# Designing an antibody Fv against Pseudomonas integrase

Target, an integrase from Pseudomonas (possibly a single domain): MATSDPLLKKTFRDDLKELVQLVRMDEKYAALVVDGFLPIDKSSSLYSFQRKVRIEELSKKYGIPLDGDTV

Starting Fv, numbered sequentially along each chain: VH: QVHLVQSGSELKKPGASVKVSCKASGYTFTELFIKWVRQAPGQGLEWMGWILAETGKPAYAQGFTGRFVFSLDTSVDTAFLEISSLKTEDTGIYYCATAVVSDYYDSSGHYIIFDVWGRGTLVTVSS VL: QSVLTQPPSASGTPGQSVNISCSGSSSNIGSNSVYWYQQLPGTAPKLLIYRNSKRASGVPDRFSGSKSDTSASLAISGLRSEDEADYYCATNDSILGLNLFGGGTKLTVL

Backbone model:
């Protein structure tokens, strides 16, 4: 990230905040479903999928691998 | 410390409508789901369905797909249950409830679930 | 008519143990985590057990849960008068795509 460009710093910080929030939401959703507090339906499944797509998009933008093959 | 505060008791006649509110506090509202539960007098608990605050999209249990509407107002962190064309068998206590995953883990490394319920809203439908 | 079947009542004396059963099917208890609620008279339900056997925060260890095949059980040891309440099992049903409550068990402490 170029540290001398204030717009790039702000964009990176906003994207990082979004990524962290999306990952937290995804983990919380998964926990509630696994424990049976929140049943799965088409609407919640679609929004879970959209969240995963956005997580992948942001991770690729910053070169962060999402699989277990991190070195 | 999620808290759910429900609106007060309602006395209605058959054919009228009622709107019960459930105001959330102590947590980011858009990260919640809100479940609705009915309990008729002297009876057990019955799941009515839920609404995701993130999407505003409701899901209804079988038997609650007609006269029952879940909605939100995110400007005041409040969920609503509206029942139209009230019948005497709609008499009961209506609870809102949620569950949240703690940001803290127990000593064994497992996440903690906080289950939170409103106090309930009594809706009485009688002639 | 509850898909999850509980005895309508149970009783015990202070200091004794009691078990409350919950019978379901392969599409609910057999495939999904079970959780238990306590409802004290005139109050909202309170979570006791989730993930079949894990106690919710602040629940004493005299409350325990278990599951075998399509049945679940809540055990309360060292019974106290304040345990007099209604108890509900709950789980998701994978075929119906919704949460279920058991019919409830009224526990009396004599």
């Amino acid at each position: 990230m170029a540290t001398s460009d204030p717009l790039l710093k702000k964009t990176f910080r906003d994207d990082l905040k979004e990524l962290v929030q999306l990952v937290r939401m995804d983990e919380k959703y998964a926990a509630l479903v696994v424990d049976g507090f929140l049943p799965i339906d088409k609407s919640s499944s679609l929004y879970s999928f959209q969240r995963k797509v956005r997580i992948e998009e942001l991770s690729k933008k910053y070169g962060i691998p999402l699989d277990g093959d991190t070195v | 410390q999620v808290h759910l505060v429900q609106s007060g008791s309602e006395l209605k006649k058959p054919g009228a409508s009622v709107k019960v509110s459930c105001k959330a506090s102590g947590y980011t509202f858009t990260e919640l789901f809100i479940k609705w539960v009915r309990q008729a007098p002297g009876q057990g608990l019955e799941w009515m369905g839920w609404i995701l605050a993130e999407t505003g999209k409701p899901a209804y249990a079988q038997g609650f797909t007609g006269r029952f509407v879940f909605s939100l107002d995110t400007s005041v962190d409040t969920a609503f249950l509206e029942i139209s064309s009230l019948k005497t068998e709609d008499t009961g206590i209506y609870y809102c409830a949620t569950a949240v995953v703690s940001d803290y883990y127990d000593s064994s490394g497992h996440y903690i679930i906080f289950d939170v319920w409103g106090r309930g809203t009594l809706v009485t439908v009688s002639s | 008519q509850s898909v999850l079947t509980q005895p309508p009542s149970a009783s015990g004396t202070p200091g004794q143990s009691v078990n409350i059963s919950c019978s379901g099917s392969s599409s609910n208890i057999g495939s999904n985590s079970v959780y238990w609620y306590q409802q004290l008279p005139g109050t909202a339900p309170k979570l006791l057990i989730y993930r079949n056997s894990k106690r919710a925060s602040g629940v004493p260890d005299r409350f325990s849960g278990s599951k075998s095949d399509t049945s679940a059980s809540l055990a309360i040891s060292g019974l106290r008068s304040e345990d007099e309440a209604d108890y509900y099992c709950a789980t998701n049903d994978s075929i119906l795509g919704l949460n279920l409550f058991g019919g409830g068990t009224k526990l009396t402490v004599l």

All structures and effects on binding described here are a model's predictions, and none has been measured.

## Trial 1: VH F33L + L52N

This pair of changes in CDR-H1 and CDR-H2 ranks worse than the starting design. One replaces an aromatic ring with a smaller aliphatic group, and the other makes a hydrophobic position polar. The model cannot place either Fv reliably on the target, so contacts offer no explanation and neither change can be singled out. The starting design remains the parent sequence.

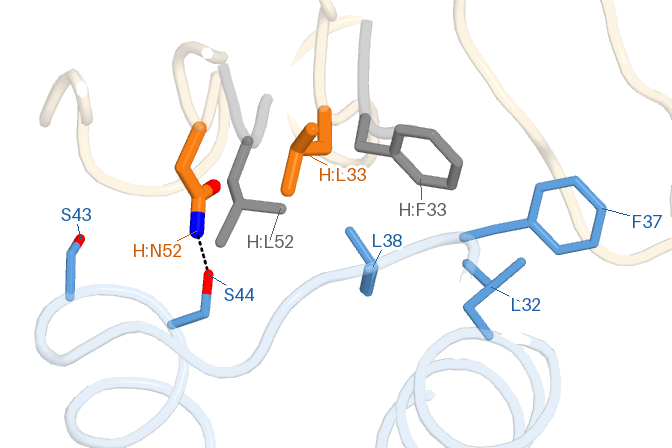
VH F33L + L52N near target Leu32, Phe37 and Leu38, with old side chains in gray, new ones in orange and target residues in blue. Each close-up shows one of several predicted models, with close polar atoms joined by dashes; the text goes by what most predictions agree on, which may be fewer bonds.

## Trial 2: VH L52M

Methionine at this CDR-H2 position is predicted to be neutral. Flexible and still hydrophobic, it rests against target Leu38 and Ser44. The parent sequence has no dependable binding geometry to compare this with, and the change is not kept.

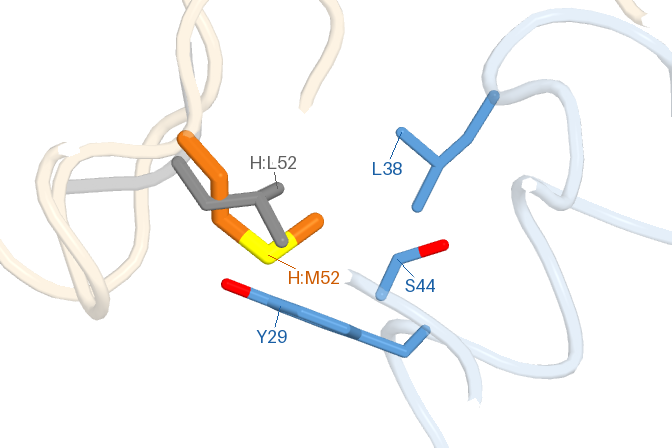
VH L52M with target Tyr29, Leu38 and Ser44.

## Trial 3: VH T55S

T55S, also in CDR-H2, ranks about level with the parent sequence. Serine keeps threonine's hydroxyl, lacks its methyl group and lies against target Tyr47. The methyl seems to matter little while the Fv's placement is so uncertain. Threonine stays.

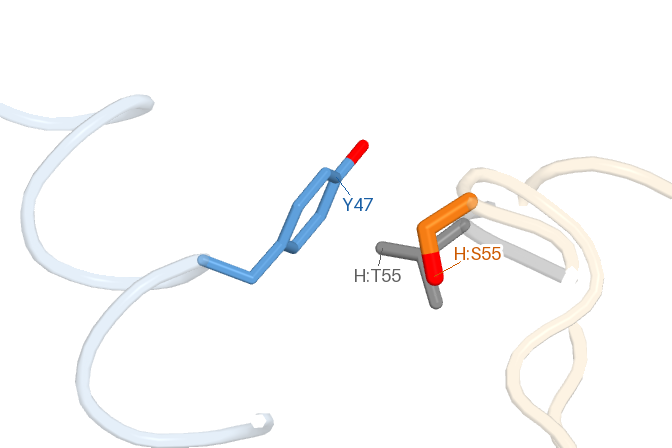
VH T55S beside target Tyr47.

## Trial 4: VH L52Y + Y111I

The double variant is a poorer predicted binder. It adds a phenol ring to CDR-H2 and removes one from CDR-H3. Like the parent sequence, it has no settled position on the target, so the loss cannot be traced to a contact or to either change. Both are discarded.

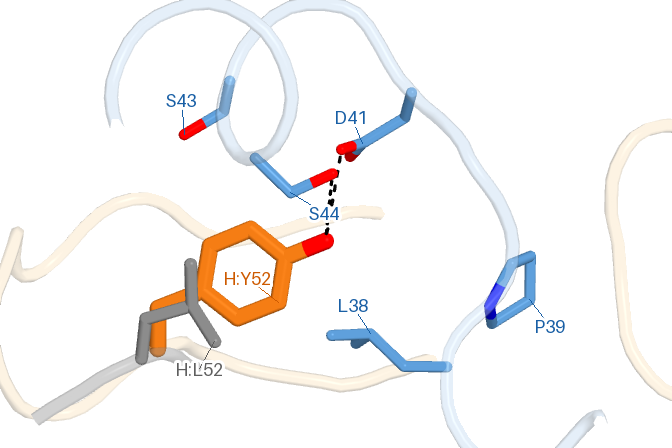
VH L52Y, one of this trial's changes, near target Leu38, Pro39, Asp41, Ser43 and Ser44.

## Trial 5: VL L98V

Shortening this CDR-L3 side chain makes no real difference to predicted binding. Valine only grazes target Pro39, which suggests a position at the margin of the interface. The parent sequence keeps its leucine.

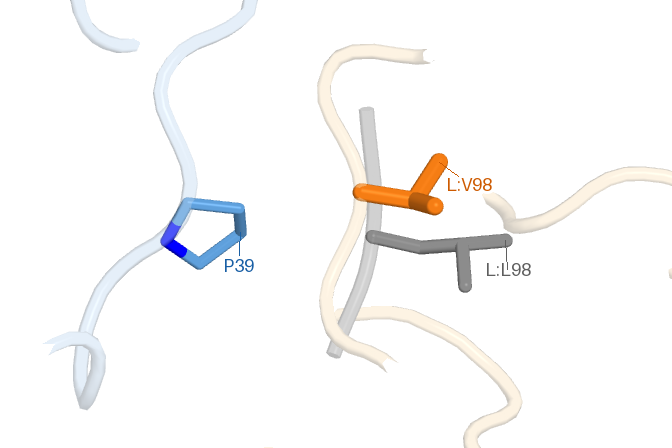
VL L98V beside target Pro39.

## Trial 6: VH K35R + W50Y

With these changes the Fv is predicted to bind better. Its placement was uncertain before, but it now sits on the target loop that runs from Gly36 to Asp41. VH Tyr50, in CDR-H2, lies against target Leu38, Pro39 and Asp41 and forms a hydrogen bond with Asp41. VH Arg35, in CDR-H1, makes slight contact with target Phe37.

Tyrosine plausibly suits this mixed surface because its ring covers nonpolar residues while its hydroxyl can donate to a carboxylate. The trial cannot divide the credit, however. Both changes enter the parent sequence.

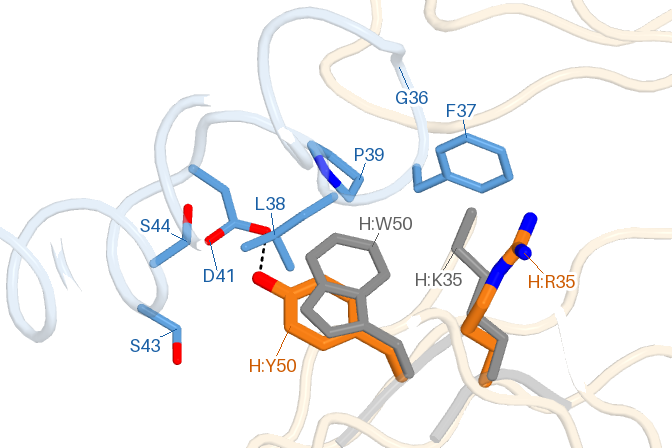
VH K35R + W50Y with target Gly36, Phe37, Leu38, Pro39 and Asp41.

## Trial 7: VH R35H + VL L98N

The model rates this combination as less likely to bind. In the parent sequence, VH Arg35 brushes target Phe37 and VL Leu98 brushes target Pro39, but the variant can no longer be docked with confidence. Histidine is shorter than arginine and mostly uncharged, and asparagine makes a hydrophobic position polar. Either could be responsible, and neither is retained.

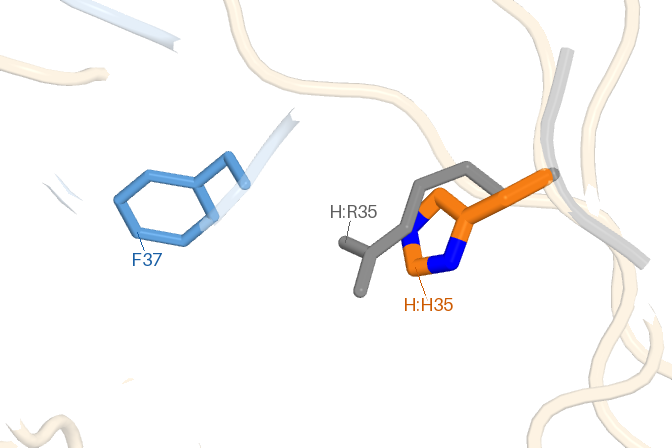
VH R35H, one of this trial's changes, near target Phe37.

## Trial 8: VH D103Q + VL L98W

These changes together are predicted to be deleterious. VH Asp103, in CDR-H3, forms a salt bridge with target Lys28, whereas the uncharged glutamine finds no lasting partner. VL Trp98, for all its size, only skims target Pro39, as leucine did. A new contact between VH Asp115 and target Phe37 does not rescue the variant. The lost charge pair is the likeliest cause, although it is not tested alone. The parent sequence stands.

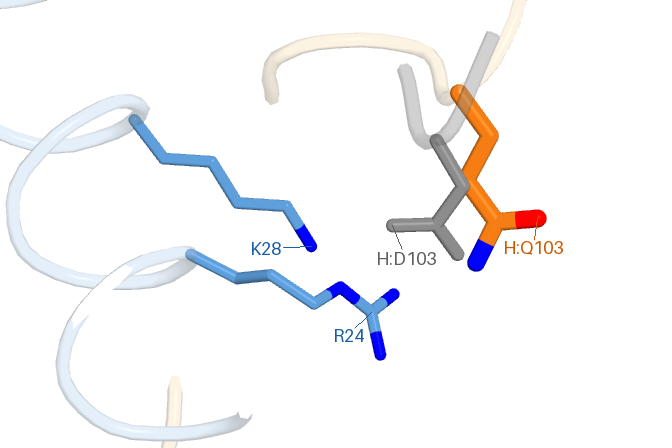
VH D103Q, one of this trial's changes, with target Arg24 and Lys28.

## Trial 9: VL S33R

Arginine at this CDR-L1 position leaves the ranking essentially unchanged. Serine hydrogen-bonds to the backbone of target Val34 and touches target Asp35. Arginine lies against both residues and forms a salt bridge with Asp35, but gives up the backbone bond. The exchange appears to be an even one, and serine stays.

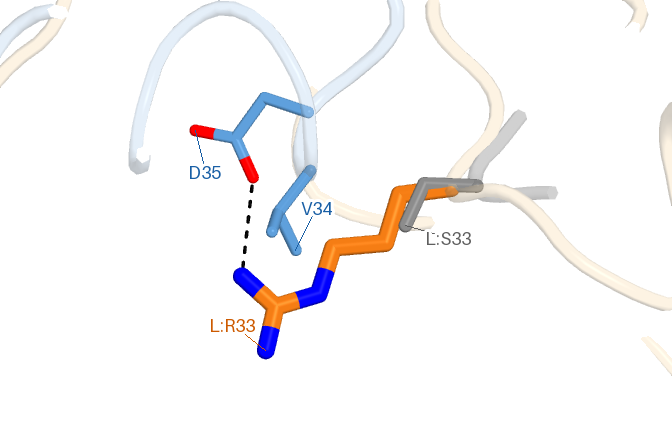
VL S33R with target Val34 and Asp35.

## Trial 10: VH Y50S

Y50S is a far poorer predicted binder. Tyrosine's contacts with target Leu38 and Pro39 and its hydrogen bond to target Asp41 give way to an uncertain placement of the whole Fv. Serine has a hydroxyl too, but presumably lacks the reach and surface to use it here. Since the tryptophan-containing designs also ranked lower, the position may need both a ring and a well-placed hydroxyl. Tyrosine is kept.

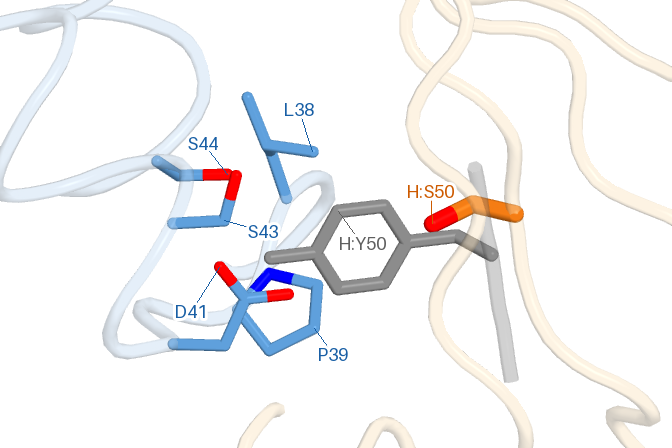
VH Y50S with target Leu38, Pro39, Asp41, Ser43 and Ser44.

## Trial 11: VH F33L

On its own, F33L is predicted to bind far better than the parent sequence. Phenylalanine contacts target Leu32, Phe37 and Leu38, and leucine keeps Leu32 and Leu38 while letting go of Phe37. The surroundings also shift. VH Glu31 gains a hydrogen bond to target Gln21, VH Glu54 gains one to target Tyr29, and VH Leu52 moves from target Tyr47 to Tyr29. VH Tyr27 loses its hydrogen bond to target Lys28.

The smaller side chain may let CDR-H1 and CDR-H2 settle more comfortably against the target's helix. The same change was part of the lower-ranked variant in trial 1, but there it came with VH L52N and without VH Arg35 and Tyr50, so context evidently matters. Leucine joins the parent sequence.

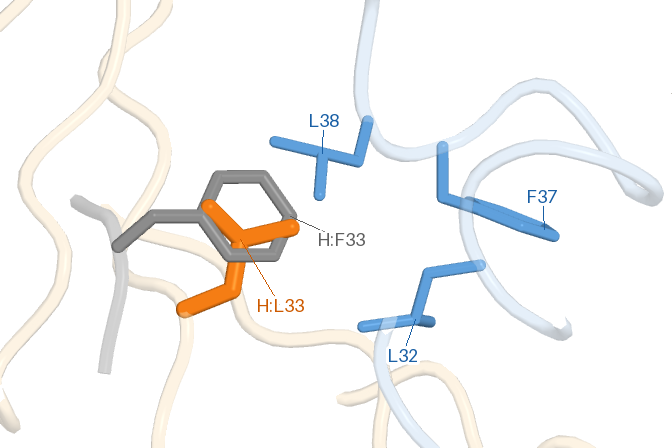
VH F33L with target Leu32, Phe37 and Leu38.

## Trial 12: VL Y50V

This framework change is neutral in the prediction. Valine touches target Phe37 just as tyrosine does, and VH Ile113 picks up a contact with target Asp35. A smaller hydrophobic group seems sufficient on this side of Phe37, but it brings no advantage and is not adopted.

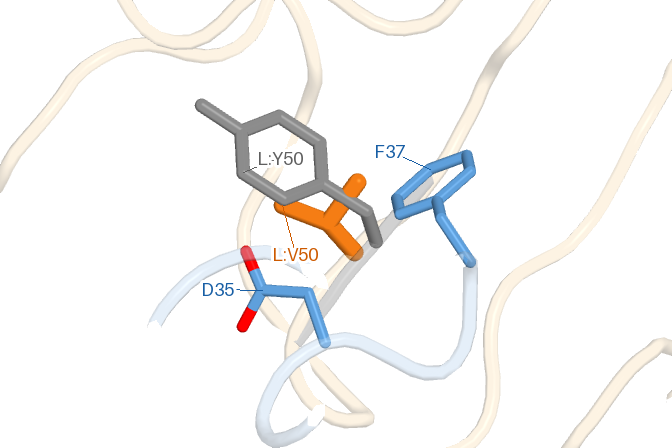
VL Y50V with target Asp35 and Phe37.

## Trial 13: VH T55V

The valine variant ranks alongside the parent sequence. Replacing threonine's hydroxyl with a methyl preserves the contact with target Tyr47, and VH Glu54 gains one with target Met25. Taken with the serine result, this suggests that the position accepts small side chains, polar or not. Threonine remains.

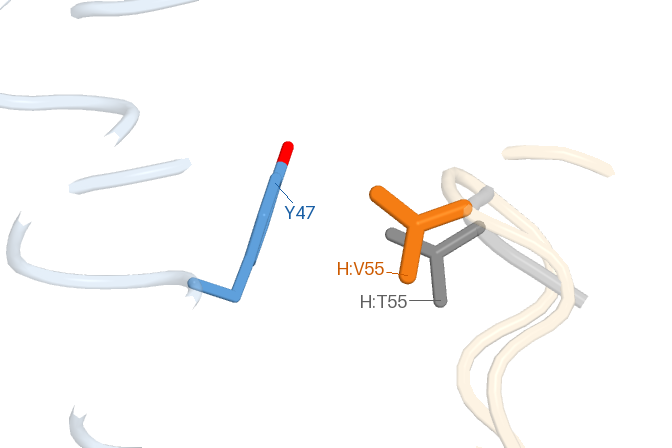
VH T55V beside target Tyr47.

## Trial 14: VH L52F

L52F is predicted to be beneficial. Leucine touches only target Tyr29, while phenylalanine extends across target Tyr29, Leu38, Ser44 and Tyr47. VH Glu31 gains a backbone hydrogen bond to target Tyr29, and VH Glu54 loses its hydrogen bonds to target Tyr29 and Tyr47.

Filling this largely hydrophobic hollow with a ring appears to outweigh the lost polar contacts. Methionine was neutral here, and the asparagine and tyrosine variants ranked worse. Those were tried on the poorly placed starting design, the latter two with a second change, so they say little about the present fit. Phenylalanine is carried forward.

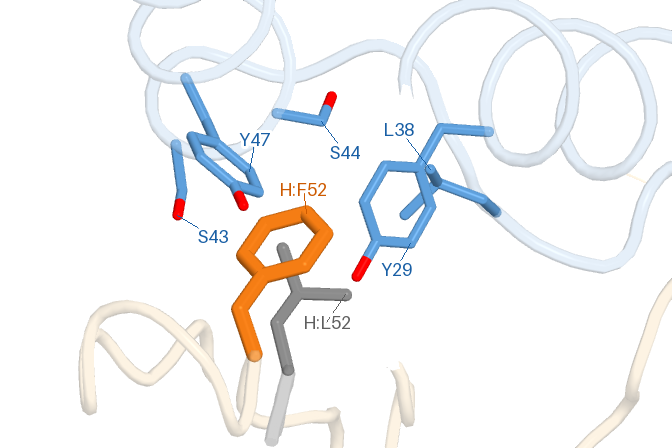
VH L52F with target Tyr29, Leu38, Ser43, Ser44 and Tyr47.

## Trial 15: VH R35K

Restoring the original lysine makes the Fv much less likely to bind, by the model. Arginine in the current parent sequence touches target Phe37 and hydrogen-bonds to its backbone. Lysine does the same, and VH Tyr50 even gains a hydrogen bond to the backbone of target Ser44, so the contacts do not explain the drop. Arginine's flat guanidinium group may fit in a way that neither lysine nor histidine can. Positive charge alone is apparently not enough, and arginine stays.

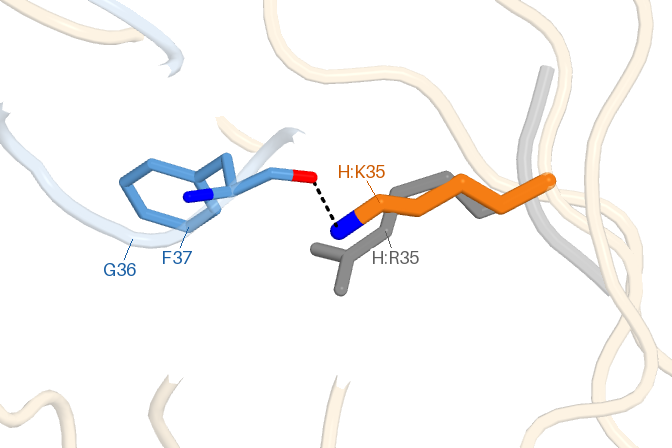
VH R35K with target Gly36 and Phe37.

## Trial 16: VH L33I

Isoleucine ranks worse than leucine. Both touch target Leu38, so the visible differences lie elsewhere. VH Phe52 loses contact with target Tyr29 and Leu38, and VH Glu31 loses its backbone hydrogen bond to target Tyr29. New hydrogen bonds from VH Tyr27, Tyr50 and Glu54, to target Lys28, the Ser44 backbone and Tyr47 respectively, do not compensate. Isoleucine's branch near the backbone may disturb the seating of its neighbors. Leucine is retained.

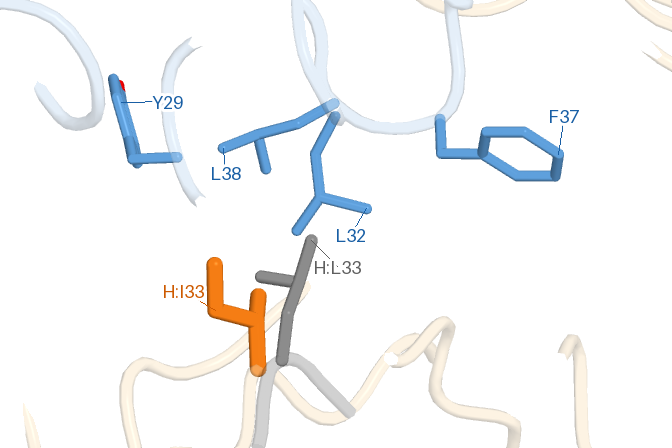
VH L33I with target Tyr29, Leu32, Phe37 and Leu38.

## The resulting design

The best design is the one from trial 14, which carries VH F33L + K35R + W50Y + L52F and the original VL. It ranks far better than the start, and the model is confident of its interface.

Final sequence: VH: QVHLVQSGSELKKPGASVKVSCKASGYTFTELLIRWVRQAPGQGLEWMGYIFAETGKPAYAQGFTGRFVFSLDTSVDTAFLEISSLKTEDTGIYYCATAVVSDYYDSSGHYIIFDVWGRGTLVTVSS VL: QSVLTQPPSASGTPGQSVNISCSGSSSNIGSNSVYWYQQLPGTAPKLLIYRNSKRASGVPDRFSGSKSDTSASLAISGLRSEDEADYYCATNDSILGLNLFGGGTKLTVL

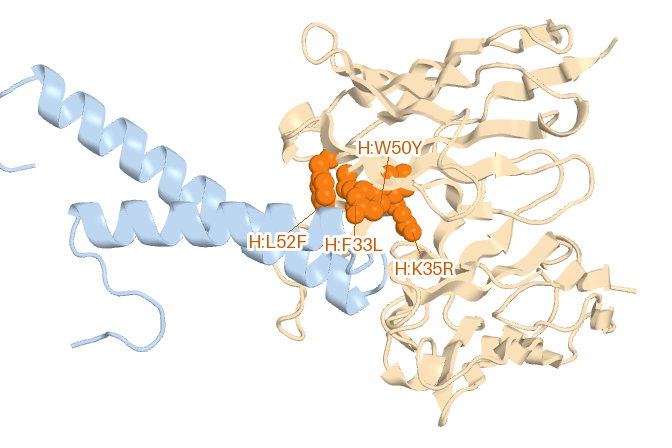
The whole final complex, with the target in pale blue, the Fv in pale orange and the side chains that differ from the start as orange spheres.

## What this target wants from a binder

The predictions favor a binder that surrounds the target's Gly36 to Asp41 loop and reaches the helices on either side. Four VH positions have the clearest support. Position 33 prefers leucine against target Leu38, and position 35 prefers arginine at target Phe37 and its backbone. Position 50 favors tyrosine, which covers target Leu38 and Pro39 and bonds to Asp41. Position 52 favors phenylalanine among target Tyr29, Leu38, Ser44 and Tyr47.

Around this core, the modelled interface uses complementary charges, though none is tested in isolation. VH Glu31 pairs with target Arg24, VH Asp103 with target Arg24 and Lys28, and VL Arg51 with target Asp35. VH Ala99 and Ile113 and VL Leu47 and Tyr50 enclose target Phe37, while VL Ser33, Tyr35, Asn92 and Asn99 hydrogen-bond to the target's backbone. VH 55 and VL 33, 50 and 98 each tolerate some substitution without a predicted gain.

The predictions argue against phenylalanine or isoleucine at VH 33, lysine at VH 35, serine at VH 50 and, less certainly, removing the charge at VH 103. At the core, even a conservative change can be costly in the model, and side-chain shape seems to count for more than added hydrogen bonds.